Q: The target is glucose 1-dehydrogenase (NAD(P)(+)), from bacteria.

Target sequence: MSYVPDLTEKIAIVTGGGKGIGKAIALGLAKCGAKVVIAARTVPEIEAVADEIRSTGGSAHAKMTDLTQSDQIDALVQEAVNVFGGVDILVNNAARSFLRPLIDLREDGFDKIFDTNVKGTFLLSRAAAKIMMQRGGGRIVNVTTVGAERGGPMMGAYFASKAAVKMLTMCMATEWASMNILVNAVGPGITRTHFSQPIWTNPELERQLVSHIPQGRIAEPEDIVGAVLFLCSDAASFITGQTIYVDGGTLATGA

Starting minibinder: MTKEEMKMYAQQILDFFKKIYKEENGVDMTEKDVKNLYKAIAKAVKKAGEEGDPTDLYYLFTL

The two are predicted to dock like this:
């Protein structure tokens, strides 16, 4: 029997919540009784997720948000307050990547990655924390990646940005613990999403790749959700500044 | 994987990333960027297929 924490009446913001891992997290939080604000740039996707949550009796609200725009970050937090009355949970999942060898990555591509993944995460977390302080605490979960621990080709600026988020996780946890704001991360391995489509639509490529994963499969978005829910629950009340890797054992092998 | 299969997969991955780039940015990748991206993809696929080392291929698709 899976433990499903009681998040009844908690107000959650999920960025990048329109598809993939973010959608799965938003659905999981709603199943636990949370009221969920779903933020992303693509309005039809976040409206569809909000509709899905509402169709099962949950509470959801879609809000178009570009994390490179500080006014939209502020508006997102204010919308959660206006619609649901506060912010108790923030899941920072939205991110940008441009696949380039570092020698070929232009300055504007580097800036877009860092403005979205690092600065956007920081600004939204700071805005949410100000509300959480007024509510007696809260939970922040940053979605990172196994790539924050290991380097690889093409992904260098993206992985660097996620390593920066891992460090910000520790620093925010340190500074905000006295206010009962717990800040943690979840680091997925390769996951069956639109981005990984060339792998899971090609059985030979998938077979080659999963030989690198001790559990013998790529993750489903739903595999990430349990760790996120745990970190948002009362069961994690003495956990802050930590990263949980959900990778089927990949990092444990030295890969 | 055969050499022909590795070339096929590298091209399929390239075509996919070109599509993703256009969806995210509204413009096509430059020919220079396409050539550089293909070289990196082909190297990752070759290491997986010839050396049994899919590490680079794994991290290429890890977000």
């Amino acid at each position: 029997m899976s433990y499903v924490p009681d998040l009844t009446e908690k107000i959650a913001i999920v960025t990048g919540g329109g598809k993939g891992i973010g959608k799965a997290i938003a659905l999981g939080l709603a199943k636990c009784g949370a009221k969920v604000v779903i933020a992303a740039r693509t309005v039809p996707e976040i409206e569809a997720v909000a509709d899905e949550i509402r169709s099962t009796g949950g509470s959801a609200h879609a809000k178009m948000t570009d994390l490179t725009q500080s006014d939209q970050i502020d508006a997102l937090v204010q919308e959660a307050v206006n619609v649901f009355g506060g912010v108790d949970i923030l899941v920072n999942n939205a991110a940008r990547s441009f696949l380039r060898p570092l020698i070929d990555l232009r300055e504007d591509g580097f800036d877009k990655i860092f403005d979205t993944n690092v600065k956007g995460t920081f600004l939204l977390s700071r805005a949410a924390a100000k509300i959480m302080m007024q509510r007696g605490g809260g939970r922040i979960v940053n979605v990172t990646t196994v790539g924050a621990e290991r380097g690889g080709p093409m992904m260098g600026a993206y992985f660097a940005s996620k390593a920066a988020v891992k460090m910000l996780t520790m620093c925010m946890a340190t500074e905000w613990a006295s206010m009962n704001i717990l800040v943690n991360a979840v680091g997925p391995g390769i996951t069956r999403t639109h981005f990984s489509q060339p792998i899971w639509t090609n059985p030979e490529l998938e077979r080659q790749l999963v030989s690198h994963i001790p559990q013998g499969r790529i993750a489903e978005p739903e595999d990430i959700v349990g760790a996120v829910l745990f970190l948002c629950s009362d069961a994690a009340s003495f956990i802050t500044g930590q990263t949980i890797y959900v990778d089927g054992g990949t990092l444990a092998t030295g890969a | 994987m055969t050499k022909e299969e590795m070339k096929m997969y590298a091209q399929q991955i390239l075509d996919f990333f070109k599509k993703i780039y256009k969806e995210e940015n509204g413009v096509d990748m430059t020919e220079k960027d396409v050539k550089n991206l293909y070289k990196a993809i082909a190297k990752a696929v070759k290491k997986a297929g010839e050396e049994g080392d899919p590490t680079d291929l794994y991290y290429l698709f890890t977000l």

A: All structures and binding effects here are computed, and would need experiments to confirm them.

Q: Round 1 pairs p.Val34Ala with p.Phe61Met. The binder's Val34, in helix 2, has no lasting target contact; Phe61, in helix 3, rests against target Ile190, Ser196, Pro198 and Ile199. Is the pair expected to increase affinity?

A: No; a decrease is expected, so the start remains the running best. Ala34 makes no lasting contact either, and Met61 loses target Ile190. This round alone cannot separate the edits.

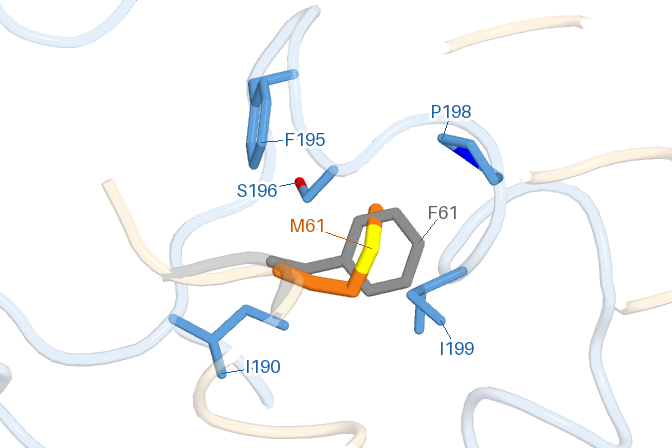
The p.Phe61Met site, old side chain gray and new orange, with target Ile190, Phe195, Ser196, Pro198 and Ile199 blue. These views use one predicted model apiece and draw its polar contacts as dashes; the text counts only contacts that most of the models share.

Q: Round 2 makes p.Phe61Met alone, in that same pocket. Does it reduce predicted affinity?

A: Yes, it reduces it. Methionine again misses target Ile190, suggesting that a broad, rigid ring fills this mostly nonpolar pocket better than a flexible chain.

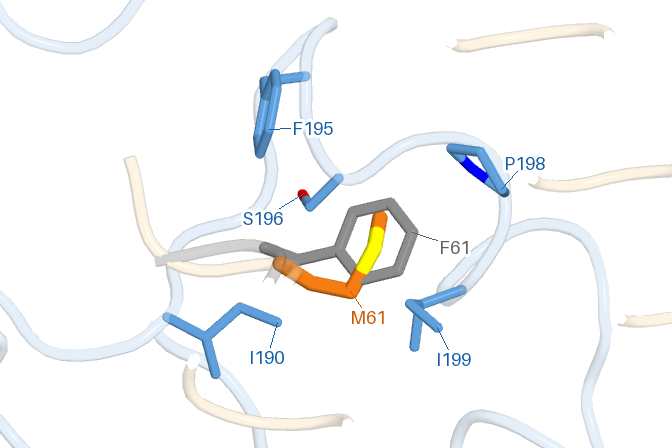
Binder p.Phe61Met among target Ile190, Pro198 and Ile199.

Q: In round 3, p.Asp56Gly removes a helix 3 side chain touching target Pro153. Does modelled binding go down?

A: No, it stays about level, and the edit is not kept. Glycine loses the proline contact, which apparently contributes little.

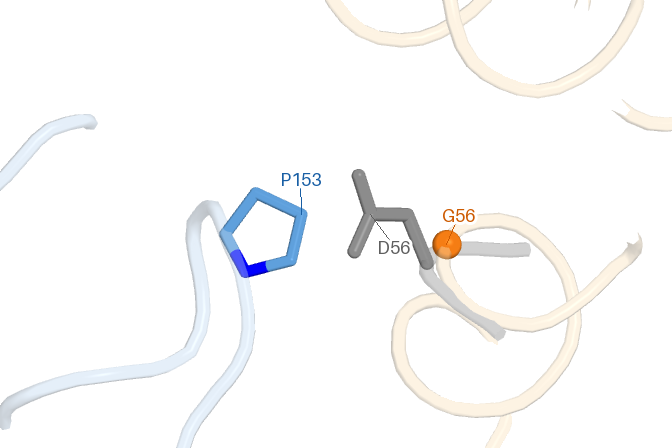
Binder p.Asp56Gly beside target Pro153.

Q: Round 4 is p.Phe17Gln, in helix 1, where the ring touches target Leu99 and Phe195. Is predicted binding increased, decreased or unchanged?

A: Increased, making this the running best. Gln17 keeps only Leu99, while binder Ile20 gains target Phe98 and binder Glu24 gains a backbone hydrogen bond with target Lys112. Removing the ring may let the helix settle differently.

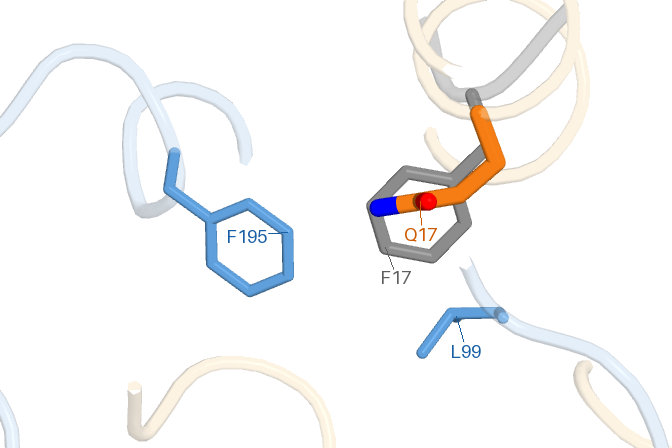
Binder p.Phe17Gln with target Leu99 and Phe195.

Q: Round 5 combines p.Leu37Lys and p.Asp56Glu. Binder Leu37, in helix 2, touches target Leu99, and binder Asp56 touches target Pro153. Is affinity expected to rise?

A: No; a large decrease is expected. Glu56 keeps its contact. Lys37 hydrogen-bonds to the target's Leu99 backbone and touches its Met154, but lies near its Arg100. Repulsion between positive charges is plausible, though neither edit is isolated.

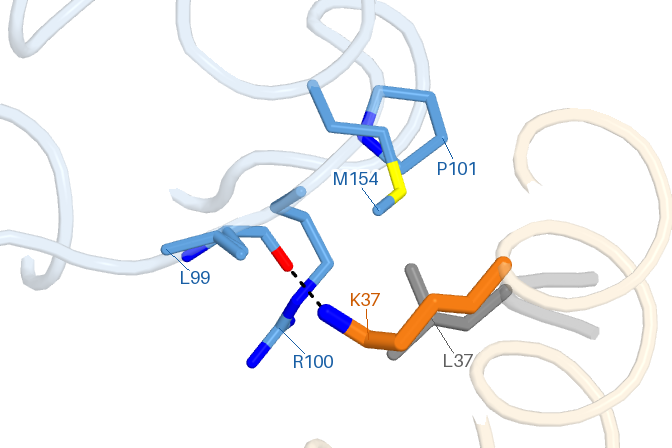
Binder p.Leu37Lys near target Leu99, Arg100 and Met154.

Q: Round 6 combines p.Leu37His, at the contact with target Leu99, and p.Phe61Ile, in the target's Ile190 pocket. Do they reduce predicted affinity?

A: Yes, greatly. The binder cannot be placed reliably, so its new contacts are unknown. Disturbing two nonpolar patches together may be too much.

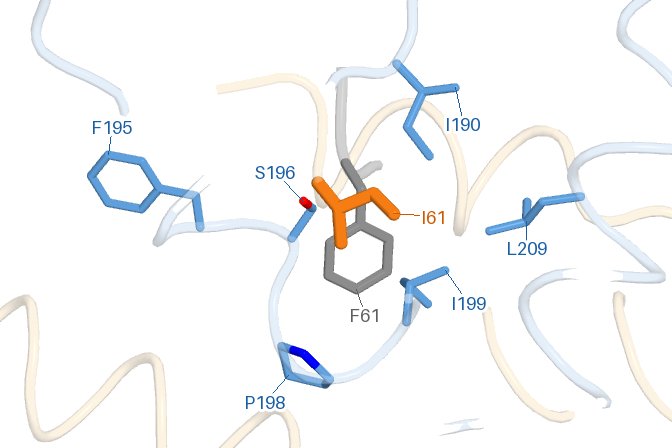
Binder p.Phe61Ile with target Ile190, Pro198 and Ile199.

Q: Round 7 is p.Ala48Ser, where helix 2 just grazes target Gln208. Does computed binding go down?

A: Yes, sharply, and no dependable bound arrangement emerges. So faint a contact does not explain this; serine's weaker preference for helices might matter.

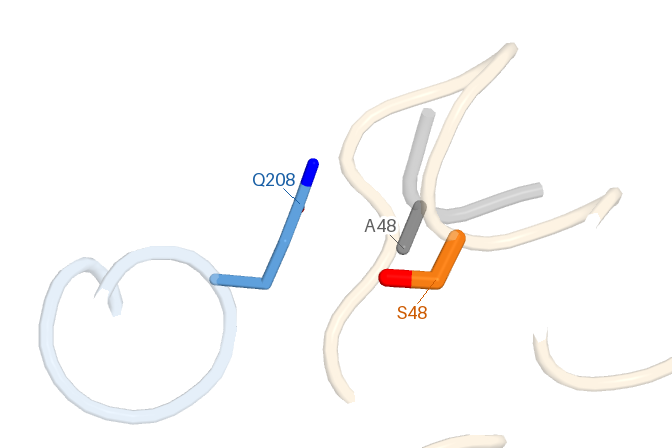
Binder p.Ala48Ser beside target Gln208.

Q: Round 8 makes p.Thr62Ser in the binder's tail, which touches target Gly189. How would you classify the predicted effect on binding?

A: Essentially unchanged, so threonine stays. Ser62 gains a backbone hydrogen bond with target Thr145 as binder Leu63 loses its own, possibly an even trade.

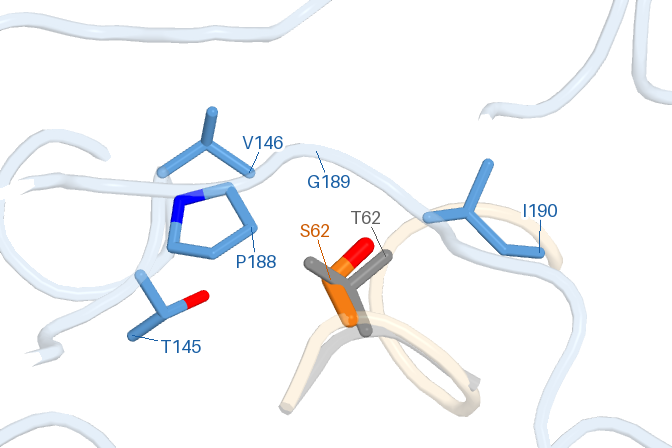
Binder p.Thr62Ser near target Thr145, Val146 and Gly189.

Q: Round 9 is p.Met29Tyr, in a binder loop lying against target Arg100. Is higher affinity expected?

A: No; little change is expected, and methionine stays. Tyr29 keeps that contact and hydrogen-bonds to the target's Leu99 backbone, but packing lost elsewhere may offset this.

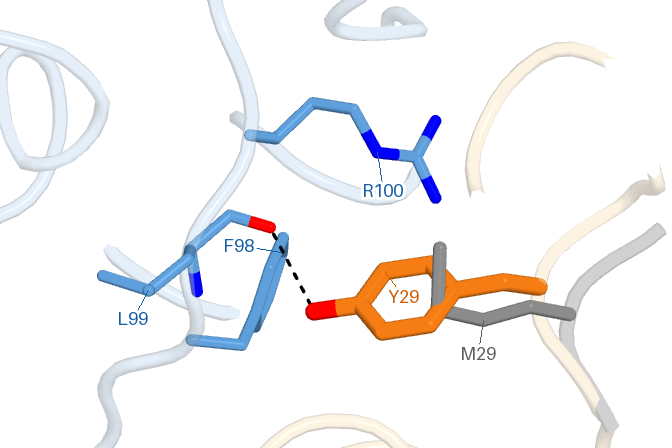
Binder p.Met29Tyr with target Phe98, Leu99 and Arg100.

Q: Round 10 pairs p.Gln17Met with p.Tyr59Asp. Gln17 touches target Leu99. Tyr59, in helix 3, meets target Val146, Gly147, Arg150, Phe159 and Ala255, hydrogen-bonding to that alanine's backbone. Does the pair reduce predicted affinity?

A: Yes, by a wide margin, leaving no trustworthy placement. Burying a short, charged side chain where the ring sat could be costly, but the edits' effects are not separated.

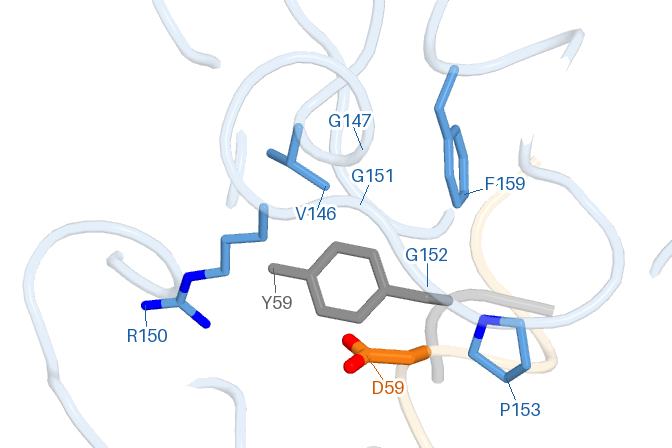
Binder p.Tyr59Asp among target Val146, Arg150 and Phe159.

Q: Round 11 changes that same tyrosine alone, with p.Tyr59Met. Does modelled binding fall?

A: No, it holds about level, and tyrosine is retained. Met59 keeps target Arg150 and Phe159, suggesting that nonpolar bulk is enough here.

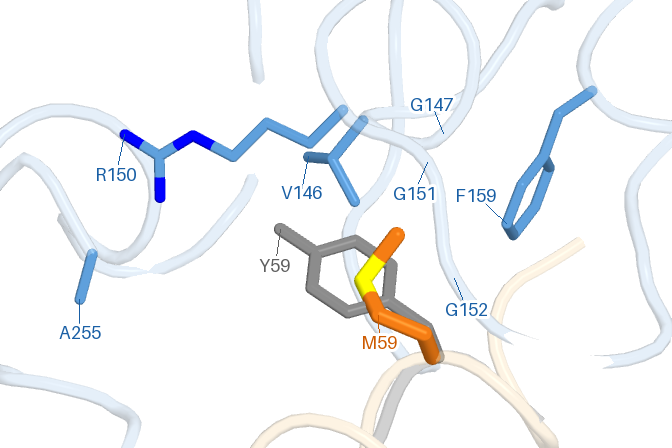
Binder p.Tyr59Met with target Arg150, Phe159 and Ala255.

Q: Round 12 is p.Leu57Gly, where helix 3 leans on target Ile199. Classify its predicted effect on binding.

A: Greatly decreased, with the binder's position uncertain. Glycine removes a hydrophobic side chain and tends to loosen helices; either could contribute.

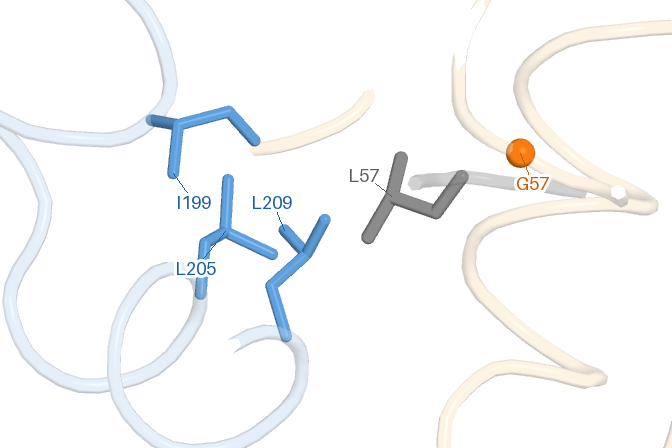
Binder p.Leu57Gly, overlaid on the earlier design's pose, with target Ile199, Leu205 and Leu209.

Q: Round 13 makes p.Asn25Glu in helix 1, at a contact with target Phe98. Is affinity expected to increase?

A: No; it is expected to stay similar, so asparagine remains. Glu25 forms salt bridges with target Arg96 and Lys112, but binder Glu24 loses contacts with both, perhaps cancelling the benefit.

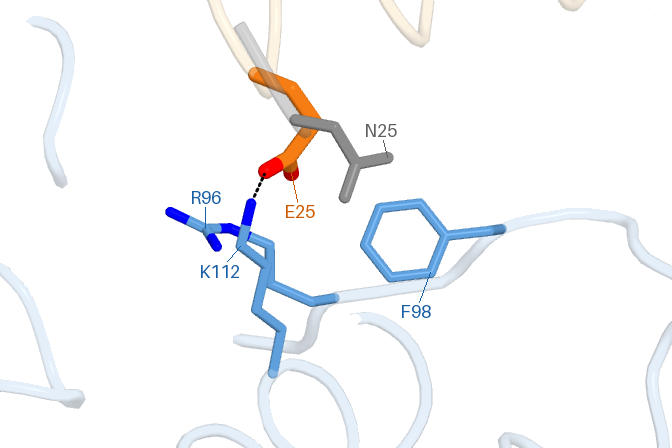
Binder p.Asn25Glu near target Arg96, Phe98 and Lys112.

Q: Round 14 combines p.Ala48Ser, beside target Gln208, with p.Leu60Phe, where helix 3 touches target Leu99, Pro153 and Met154. Does this reduce computed affinity?

A: Yes, severely. Ser48 hydrogen-bonds to target Gln208, and Phe60 keeps leucine's partners. Since the serine edit fares very poorly alone, phenylalanine cannot be assigned the blame.

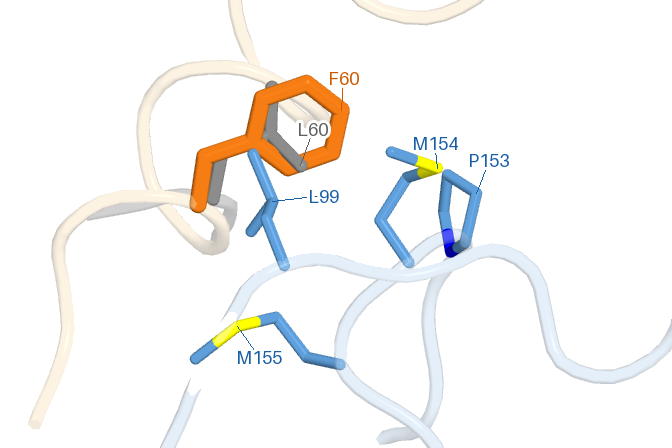
Binder p.Leu60Phe among target Leu99, Pro153 and Met154.

Q: Round 15 brings p.Phe16His and p.Asn25Met to helix 1. Phe16 lies against target His194, Phe195, Gln197 and Pro198; binder Asn25 touches target Phe98. Does predicted binding go down?

A: No, it goes up, and both edits join the running best. His16 loses target Phe195 but hydrogen-bonds to the target's His194 backbone. Met25 reaches across target Phe98, Asp108, Gly109 and Lys112. The new bond, the wider packing or both could be responsible.

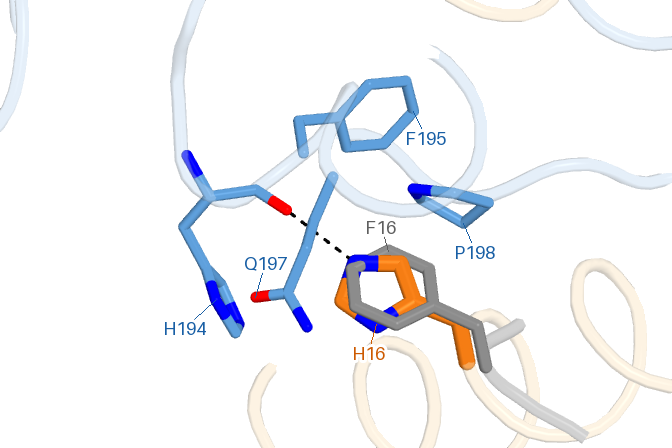
Binder p.Phe16His with target His194, Phe195, Gln197 and Pro198.

Q: Round 16 is p.Tyr59Phe, at a ring now touching target Arg150 and Phe159. Is modelled binding increased, decreased or unchanged?

A: About unchanged, so tyrosine stays. Phe59 keeps both partners and adds target Gly152; the hydroxyl seems dispensable.

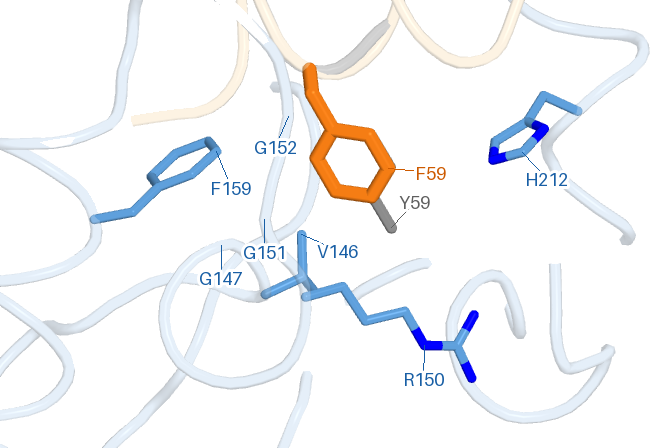
Binder p.Tyr59Phe near target Arg150, Gly152 and Phe159.

Q: Round 17 is p.Leu63Ala. The binder's terminal leucine touches target Tyr158 and Phe195, with a backbone hydrogen bond to the former. Is affinity expected to increase?

A: Yes, an increase is expected, and this becomes the running best. Ala63 loses that bond but still touches both residues. Binder Thr62 gains a backbone hydrogen bond with target Thr145 and contacts with target Val146 and Ile190, so a smaller end may let the tail sit closer.

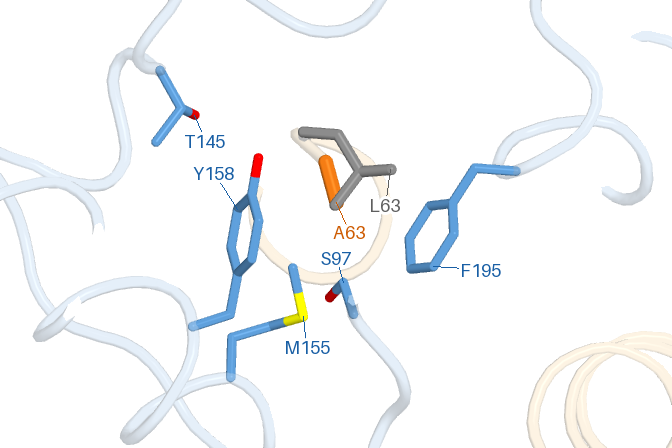
Binder p.Leu63Ala with target Thr145, Tyr158 and Phe195.

Q: Round 18 makes p.Ile20Pro, where helix 1 meets target Phe98 and Phe195. Does it reduce predicted affinity?

A: Yes, it reduces it, so isoleucine stays. Pro20 holds neither contact, and binder Gln17, Glu23 and Glu24 lose hydrogen bonds, although others form. Proline probably distorts the helix as well as removing bulk.

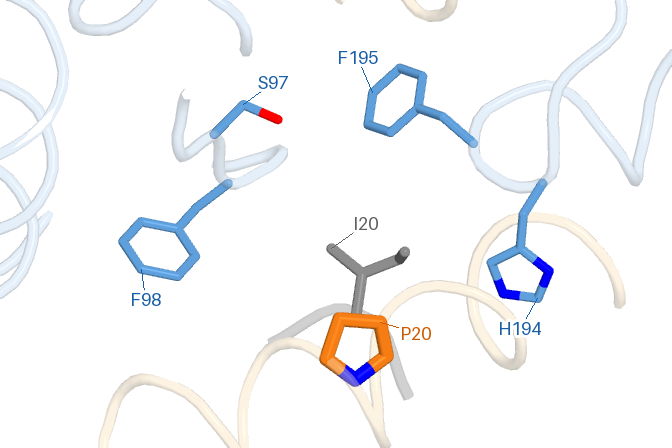
Binder p.Ile20Pro near target Phe98, His194 and Phe195.

Q: Which design ranks highest overall?

A: The one carrying p.Phe16His, p.Phe17Gln, p.Asn25Met and p.Leu63Ala. It ranks far above the start, with a confidently predicted interface.

Its sequence: MTKEEMKMYAQQILDHQKKIYKEEMGVDMTEKDVKNLYKAIAKAVKKAGEEGDPTDLYYLFTA

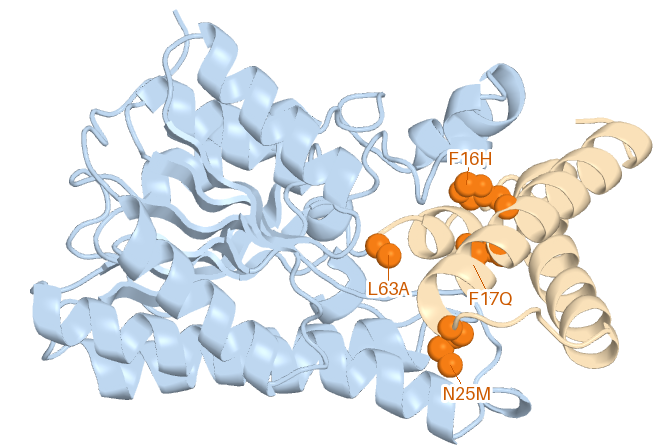
The whole final complex, target pale blue and binder pale orange, with side chains that differ from the start as orange spheres.

Q: What does this target want from a binder?

A: The predictions favor a hydrophobic face on helix 3: phenylalanine at 61 against target Ile190, leucine at 57, and a large uncharged side chain at 59, where tyrosine, phenylalanine and methionine fare alike. Binder Tyr58 and Leu60 also sit in this interface, though neither is varied alone. In the tail, alanine is favored over leucine at 63.

Along helix 1, they favor glutamine at 17, isoleucine at 20 against the target's aromatic rings, and histidine at 16 together with methionine at 25. Binder Glu24 and Asp33 pair with target arginines, yet extra polar bonds from positions 25 or 29 bring no clear gain.

They disfavor proline at 20, serine at 48, glycine at 57 and methionine at 61. Less certainly, because those edits come in pairs, they argue against lysine or histidine at 37, near target Arg100, and aspartate at 59.